Mutating a minibinder against a Paraburkholderia fertility inhibition protein

The target is a plasmid fertility inhibition factor family protein from Paraburkholderia.

Target sequence: MFTPDPSLSPSSAAEPLWIVPLPTHHAYDHVRLKRVFTTDGTRHEVVIVDLHKLLLCADRDDTDYVLRPVDDWHAGKVRGIRDFLDPESERVPQMPYVTISTRRAPGIGGWLRLAHEGVVAFRNGQHRARYLAWAGAVWLPVEVHEREAPLLRELCGAGEPGEGTAVQNAYGE

Starting binder sequence: MELDKKDFDGIAKQYEKLLKYEAELRGESTKDVLKLPVKQFYEIVKALAKKNGSDTVSKKELIKVLPEYAQIAVDNYLF

Predicted complex (target, then binder):
Amino acid sequence: MFTPDPSLSPSSAAEPLWIVPLPTHHAYDHVRLKRVFTTDGTRHEVVIVDLHKLLLCADRDDTDYVLRPVDDWHAGKVRGIRDFLDPESERVPQMPYVTISTRRAPGIGGWLRLAHEGVVAFRNGQHRARYLAWAGAVWLPVEVHEREAPLLRELCGAGEPGEGTAVQNAYGE
Amino acid sequence: MELDKKDFDGIAKQYEKLLKYEAELRGESTKDVLKLPVKQFYEIVKALAKKNGSDTVSKKELIKVLPEYAQIAVDNYLF
């Protein structure tokens, strides 16, 4: 039974946030992202990805809807997602979550170990990811099943140790 | 922002995707997990639309009464 009295239950459930810099973005210089699943036993990991590599792999996905470039989006959609991602908005957006697999690369085949390529499918957050790339983000936290995390890290991982380390939630400050 | 039937159907699809993924995470059957929550989503939408005297529901009103995963589905549909 949780206590209903706020004075007895201080705000102790600060959830981790990832702060993604947007150094060249016109509206704000960062976004806040939180995990999709925070319950015990989620079996998902946060992987810090090179956003360009991630989107190259996502553009290969022929089993799900792949969005057009942001420049083709209706202006109302662009404004809407910009407002949704604003670090001053009341709700912190969830980070994207994805699946990743490999397939044989087209062209010269055979047993060459260079014959594989990654394919990423967004389960959630494709608009967010593509907007953030357009806005100048270099890396992004994404959530992925723990079984797929090593592959995602190998194919799309950011090269810098410690980048995107979670930061204690500051509650809209 | 006002949401209409196409939006409700799109949100329901996102909600189904989230629920299916959660069931797979827990090793549960996806068919049994999806039926009741999606039905409840449409019942909530129907009740709000009736309250408004309209075929549409405001995003803010809908978010306030939805379960967390359904709130996420709204955001995923829109953004």

All structures and effects on binding described here are computer predictions, not measurements.

1. Problem: The starting binder cannot be placed reliably on the target, so its Y21, I72 and F79 have no known partners. What do Y21D in helix 1, I72N in helix 4 and F79Y at the C-terminus do together? Solution: Predicted binding is improved, and this candidate becomes the parent, the design on which further mutations are made. D21 forms a salt bridge with target R123 and lies against target Y97. N72 meets target Q94, while Y79 rests on target G80, I81 and F84. Charge pairing and aromatic packing may both help, but no single mutation can take the credit.

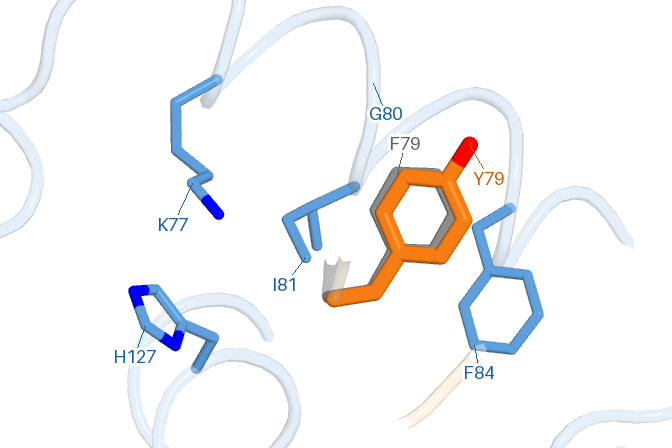
F79Y beside target K77, G80, I81, F84 and H127, with the old side chain in gray, the new in orange and target residues in blue. Throughout, dashed lines are the polar contacts of just the one model drawn; the text counts only contacts that most of the models share.

2. Problem: Binder K17, in helix 1, lies along target R123 and hydrogen bonds to its backbone, despite their like charges. Binder N76, in helix 4, touches target N124 and hydrogen bonds to R128. How does K17W with N76Q fare? Solution: Predicted binding is greatly reduced, and the parent stays. No dependable binding arrangement emerges. Tryptophan may be too bulky, or glutamine too long to reproduce the asparagine's bond.

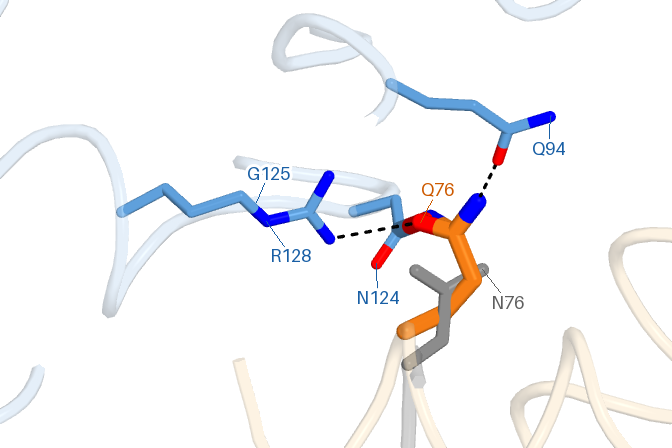
N76Q with target Q94, N124, G125 and R128.

3. Problem: Binder K17 bonds to the backbone of target R123 but brings two positive charges close together. What happens with K17E alone? Solution: Predicted binding is essentially unchanged, so the parent keeps its lysine. E17 makes a salt bridge with R123, but the backbone bond goes, as does a hydrogen bond from binder R26 to target T39. The gain and the losses plausibly cancel.

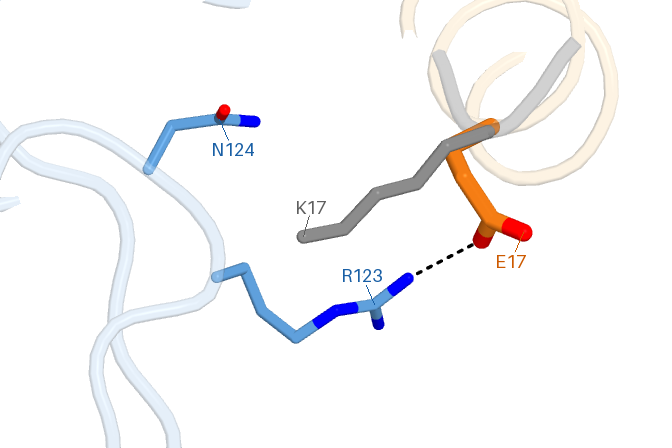
K17E with target R123 and N124.

4. Problem: Binder N72 touches target Q94, and binder Y79 covers target G80, I81 and F84. What is the effect of N72R plus Y79F? Solution: This candidate is dropped, with predicted binding sharply reduced. Its position on the target becomes uncertain. A long, positive arginine may suit this arginine-rich surface poorly, or the tyrosine hydroxyl may matter; the pair leaves both possibilities open.

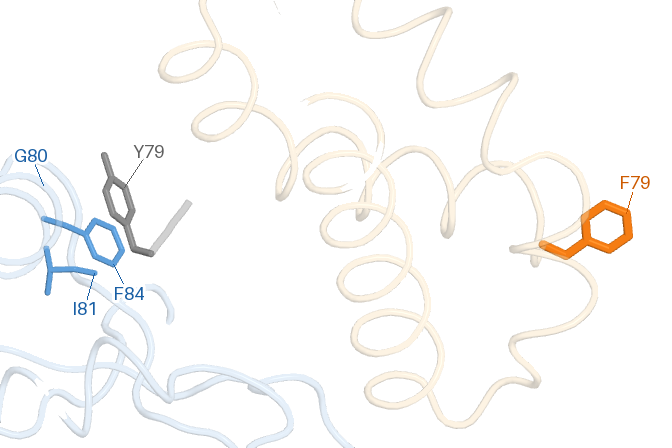
Y79F overlaid on the parent's pose, with target G80, I81 and F84.

5. Problem: Binder R26, in helix 1, leans on target T39 and hydrogen bonds to it. What follows from R26K, which keeps the charge? Solution: Predicted binding is greatly improved, giving a new parent. K26 touches target T39 and T42 without that hydrogen bond. Elsewhere, the backbones of binder L25 and target R43 now hydrogen bond, and binder Y69 reaches target F37. The slimmer lysine probably lets the helix settle better against this target loop.

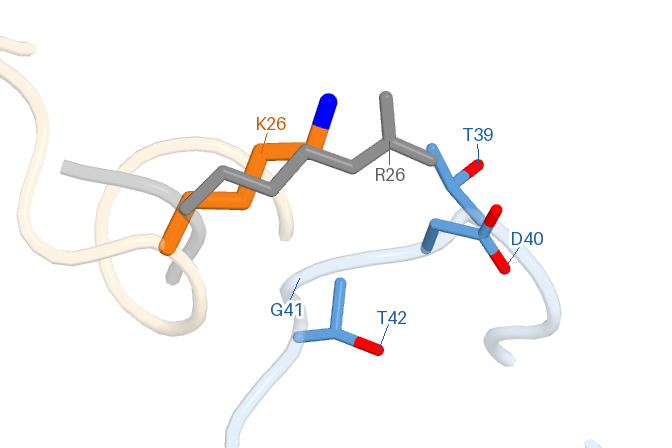
R26K with target T39, D40, G41 and T42.

6. Problem: Binder L25, in helix 1, sits among target F37, T42, H44 and H145 and shares a backbone hydrogen bond with R43. Binder F41, in helix 2, has no persistent target partner. How do L25D and F41Y perform? Solution: The pair yields improved predicted binding and is carried forward. D25 still touches target F37, T42 and H44, and it hydrogen bonds to T42, H44 and the R43 backbone. Binder L18 and E22 lose contact with target F37, and binder K26 with target T39. Y41 stays off the interface, so a carboxylate satisfying several polar groups is the likelier explanation, though L25D is not tested alone.

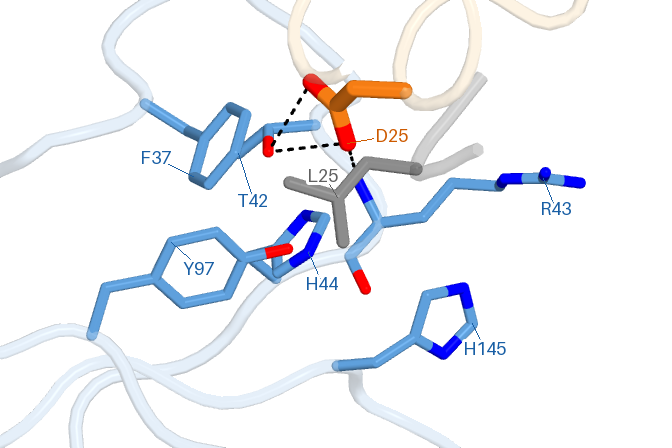
L25D with target F37, T42, R43, H44, Y97 and H145.

7. Problem: Binder D75, in helix 4, lies against target F84 and forms a salt bridge with R91. What does the extra methylene of D75E do? Solution: Predicted binding is reduced, and aspartate is retained. E75 preserves both interactions and also rests against R91. Helix 1 gains contacts with target Y97 and, through E22, with F37, but binder D25 leaves F37. Hydrogen bonds from binder N76 to target N124 and from the binder L78 backbone to target K77 disappear. The longer acid seems to keep its salt bridge at its neighbours' expense.

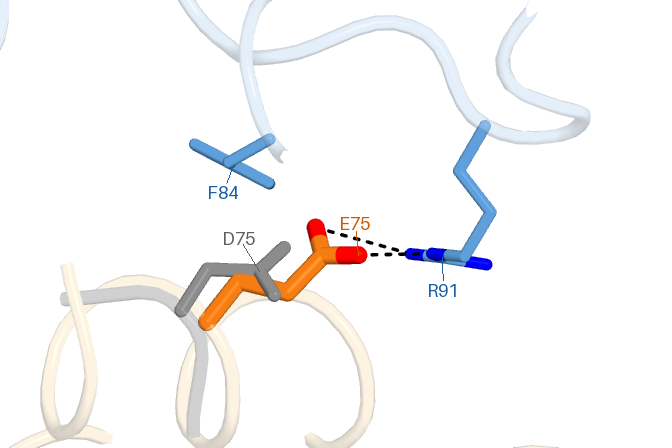
D75E with target F84 and R91.

8. Problem: Binder E24, in helix 1, only grazes target R43, and binder Q71, in helix 4, only grazes target R91. What comes of E24Y with Q71R? Solution: The result is reduced predicted binding, so neither is kept. Y24 finds no lasting partner, while R71 presses against the like-charged R91. Binder E22 gains contact with target F37 and T39, and binder D25 with H145, but D25 loses F37 and T42, including its hydrogen bond to the latter. Repulsion and this weakened polar network could both contribute.

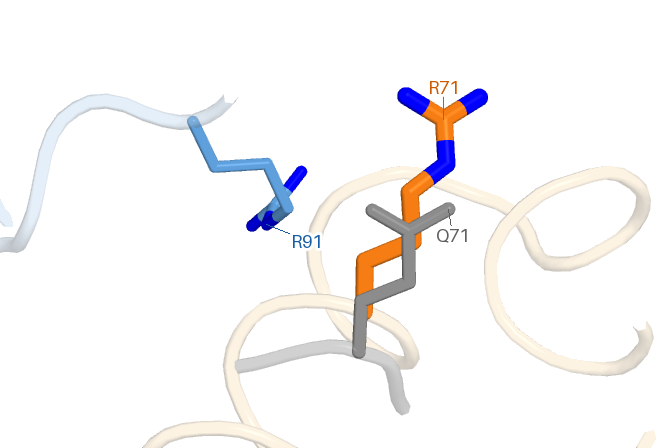
Q71R with target R91.

9. Problem: Binder L36 and E43, both in helix 2, make no consistent contact with the target. Do L36S and E43A make a difference? Solution: Predicted binding is about the same, and the parent stands. Neither smaller side chain engages the target, which probably explains the tolerance.

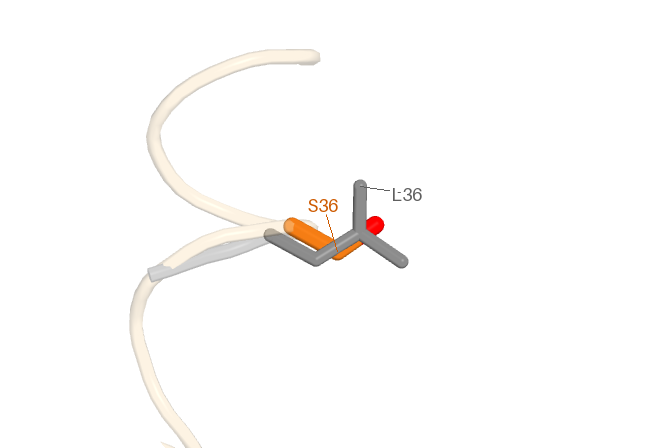
L36S, with no target residue close enough to draw.

10. Problem: Binder D25 touches target F37 and hydrogen bonds to T42, H44 and the R43 backbone. Binder N76 hydrogen bonds to target N124 and R128. How does D25E with N76G compare? Solution: Predicted binding is strongly reduced, and the candidate is set aside. E25 keeps the hydrogen bonds but no longer nestles against T42 and H44, while G76 merely brushes its former partners. Binder Q14 and L18 pick up contacts around target N124, but binder K17, D21 and E22 lose links to target R123, F37 and T39, respectively. Glycine removes the amide and may loosen the helix, although the longer acid could share the blame.

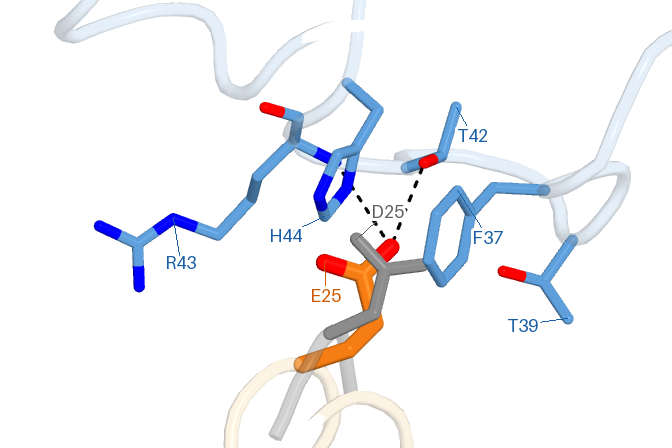
D25E with target F37, T39, T42, R43 and H44.

11. Problem: Binder K17 bonds to the backbone of target R123, binder D21 pairs with that arginine's charge and touches target F37, and binder N76 bonds to target N124 and R128. What do K17I, D21V and N76K do? Solution: With predicted binding greatly reduced, the parent remains. The candidate has no trustworthy placement. Isoleucine and valine cannot make the polar side-chain links to R123, and lysine would bring positive charge near R128; any of these could be responsible.

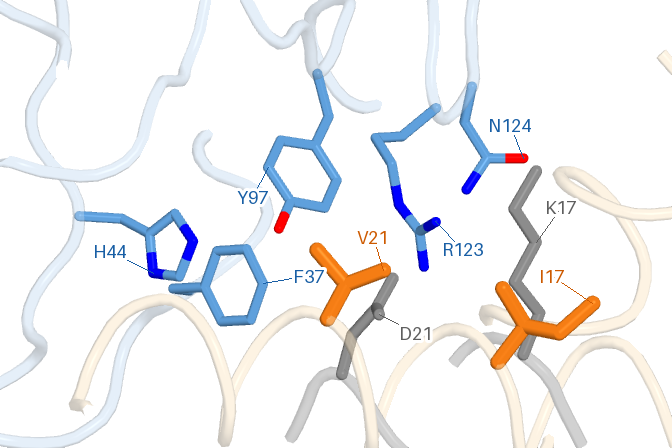
K17I and D21V overlaid on the parent's pose, with target F37, H44, Y97, R123 and N124.

12. Problem: Binder A47, in helix 2, and V57, in a loop, have no regular target contacts. What is the outcome of A47K plus V57I? Solution: Predicted binding is effectively unchanged, and the mutations are not adopted. Both new residues stay clear of the target. The binder D25 backbone gains a hydrogen bond to target R43, apparently to little effect.

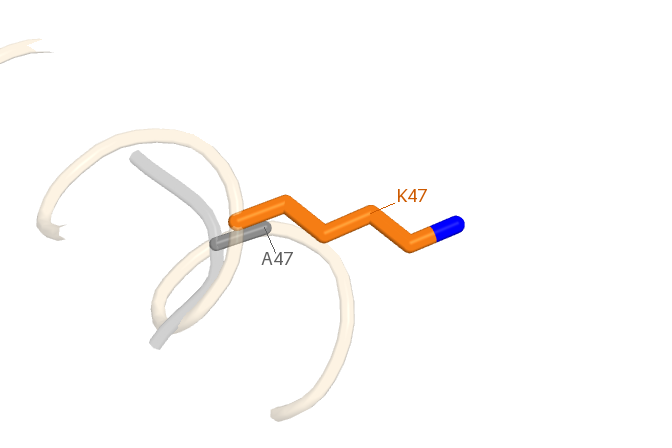
A47K, with no target residue near enough to show.

13. Problem: In binder helix 1, K17 bonds to the target R123 backbone, E22 to target T39, and D25 to target T42, H44 and the R43 backbone. How does the combination of K17G, E22W and D25N behave? Solution: Predicted binding is heavily reduced, so the parent is retained. The binder shifts on the target. G17 has no stable contact, W22 only skims target F37 and T39, and N25 keeps just the H44 bond. The binder L78 backbone also lets go of target K77. Removing several polar anchors at once probably unseats the helix.

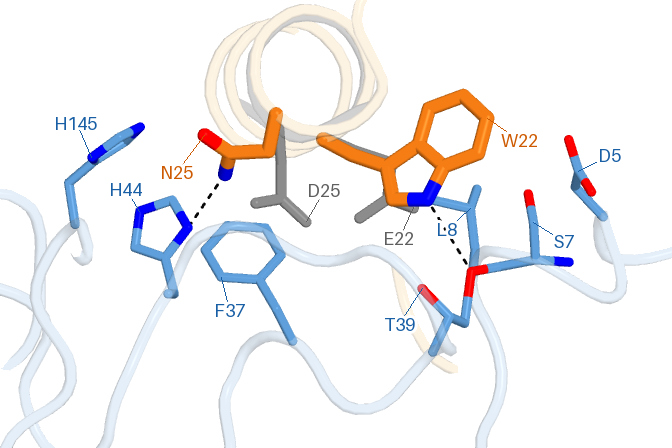
D25N and E22W with target D5, S7, L8, F37, T39, H44 and H145.

14. Problem: Binder N76 hydrogen bonds to target N124 and R128, and binder Y79 lies over target G80, I81 and F84. What happens with N76T and Y79R? Solution: The candidate shows much reduced predicted binding and is discarded. No convincing complex is modelled. Threonine may be too short to bridge both partners, and arginine replaces an aromatic ring with a charge at a largely nonpolar patch.

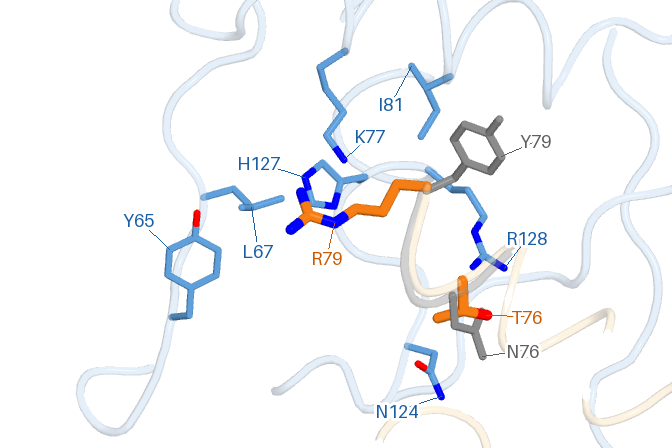
Y79R and N76T overlaid on the parent's pose, with target Y65, L67, K77, I81, N124, H127 and R128.

15. Problem: Binder K17 contacts target R123, binder D25 bonds to target T42, R43 and H44, and binder Y79 rests on target G80, I81 and F84. What do K17E, D25E and Y79F do together? Solution: Predicted binding is greatly reduced, and none is carried forward. Yet E17 forms a salt bridge with R123, E25 keeps its hydrogen bonds, and F79 covers the same patch. Binder E22 loses its bond to target T39, but the contacts hardly explain so large a drop. K17E alone is neutral in an earlier parent, which casts more suspicion on the other two.

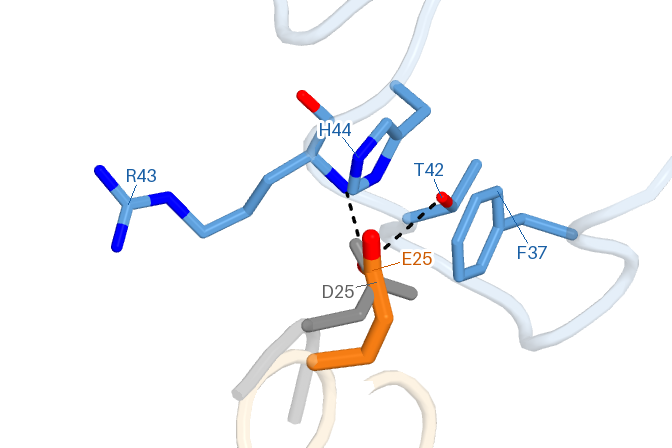
D25E with target F37, T42, R43 and H44.

16. Problem: Binder D25 bonds to target T42, R43 and H44, binder N72 touches target Q94, and binder D75 meets target F84 and pairs with R91. What results from D25E, N72A and D75H? Solution: The parent holds, as predicted binding is steeply reduced. The candidate cannot be positioned with any certainty. Histidine gives up the negative charge facing R91, and alanine offers Q94 less surface. D25E appears in three much poorer candidates, but never alone, so its share is unknown.

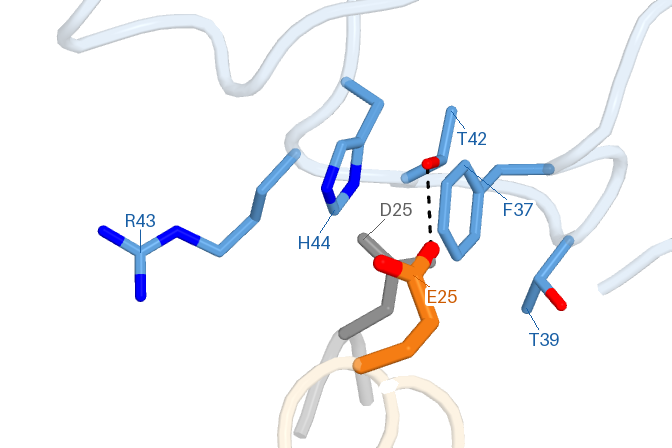
D25E beside target F37, T39, T42, R43 and H44.

17. Problem: Binder A47, in helix 2, has no sustained contact with the target. What does A47K do by itself? Solution: Predicted binding is practically unchanged, and alanine stays. K47 also makes no lasting contact, consistent with a position outside the interface.

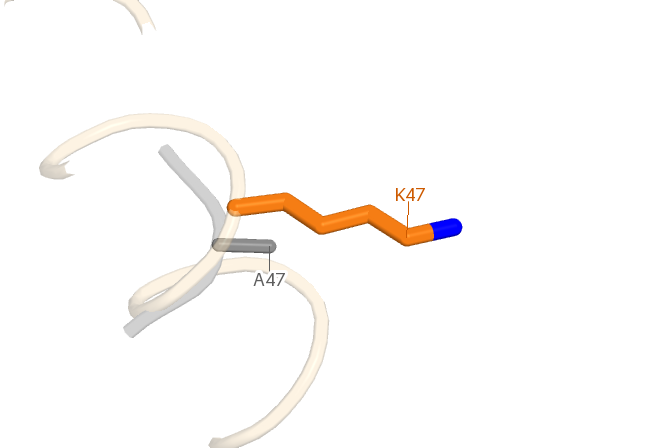
A47K, with no target residue within drawing range.

The best design overall is candidate 6, which carries Y21D, L25D, R26K, F41Y, I72N and F79Y. Its predicted binding is greatly improved over the start, and its interface is modelled with confidence.

Final binder sequence: MELDKKDFDGIAKQYEKLLKDEAEDKGESTKDVLKLPVKQYYEIVKALAKKNGSDTVSKKELIKVLPEYAQNAVDNYLY

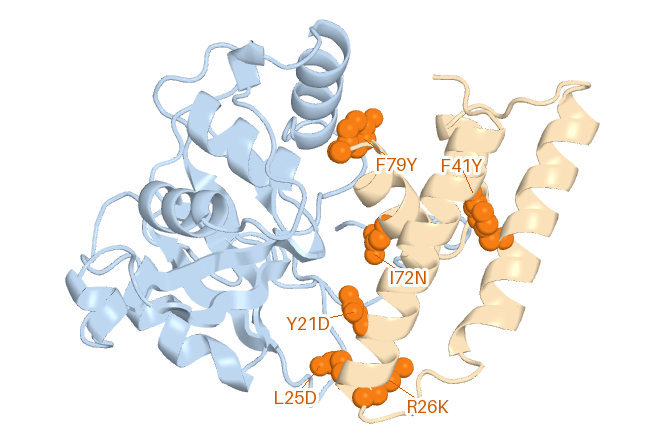
The final complex, with the target in pale blue, the binder in pale orange and side chains that differ from the start as orange spheres.

The predictions favor a binder that engages this target mainly through helices 1 and 4. In helix 1, they favor an acid at 21 facing target R123 and a short acid at 25 bonding to target T42, H44 and the R43 backbone. Lysine is strongly preferred to arginine at 26. Binder E22 bonds to target T39, and position 17 tolerates lysine or, in an earlier parent, glutamate beside target R123.

In helix 4, the favored side chains are short and polar: N72 against target Q94, D75 pairing with target R91, and N76 bridging target N124 and R128. The terminal Y79 supplies a ring for target G80, I81 and F84. Binder E68 adds a salt bridge to target K34, binder I63 touches target R91, and the binder L78 backbone bonds to target K77, though none of these three is mutated.

The predictions argue against lengthening D75 and, less directly, against replacing D25, N76 or Y79 or adding positive charge near target R91 and R128. Those latter cautions rest on combined mutations. The substitutions tried at binder positions 36, 43, 47 and 57 make little difference to predicted binding.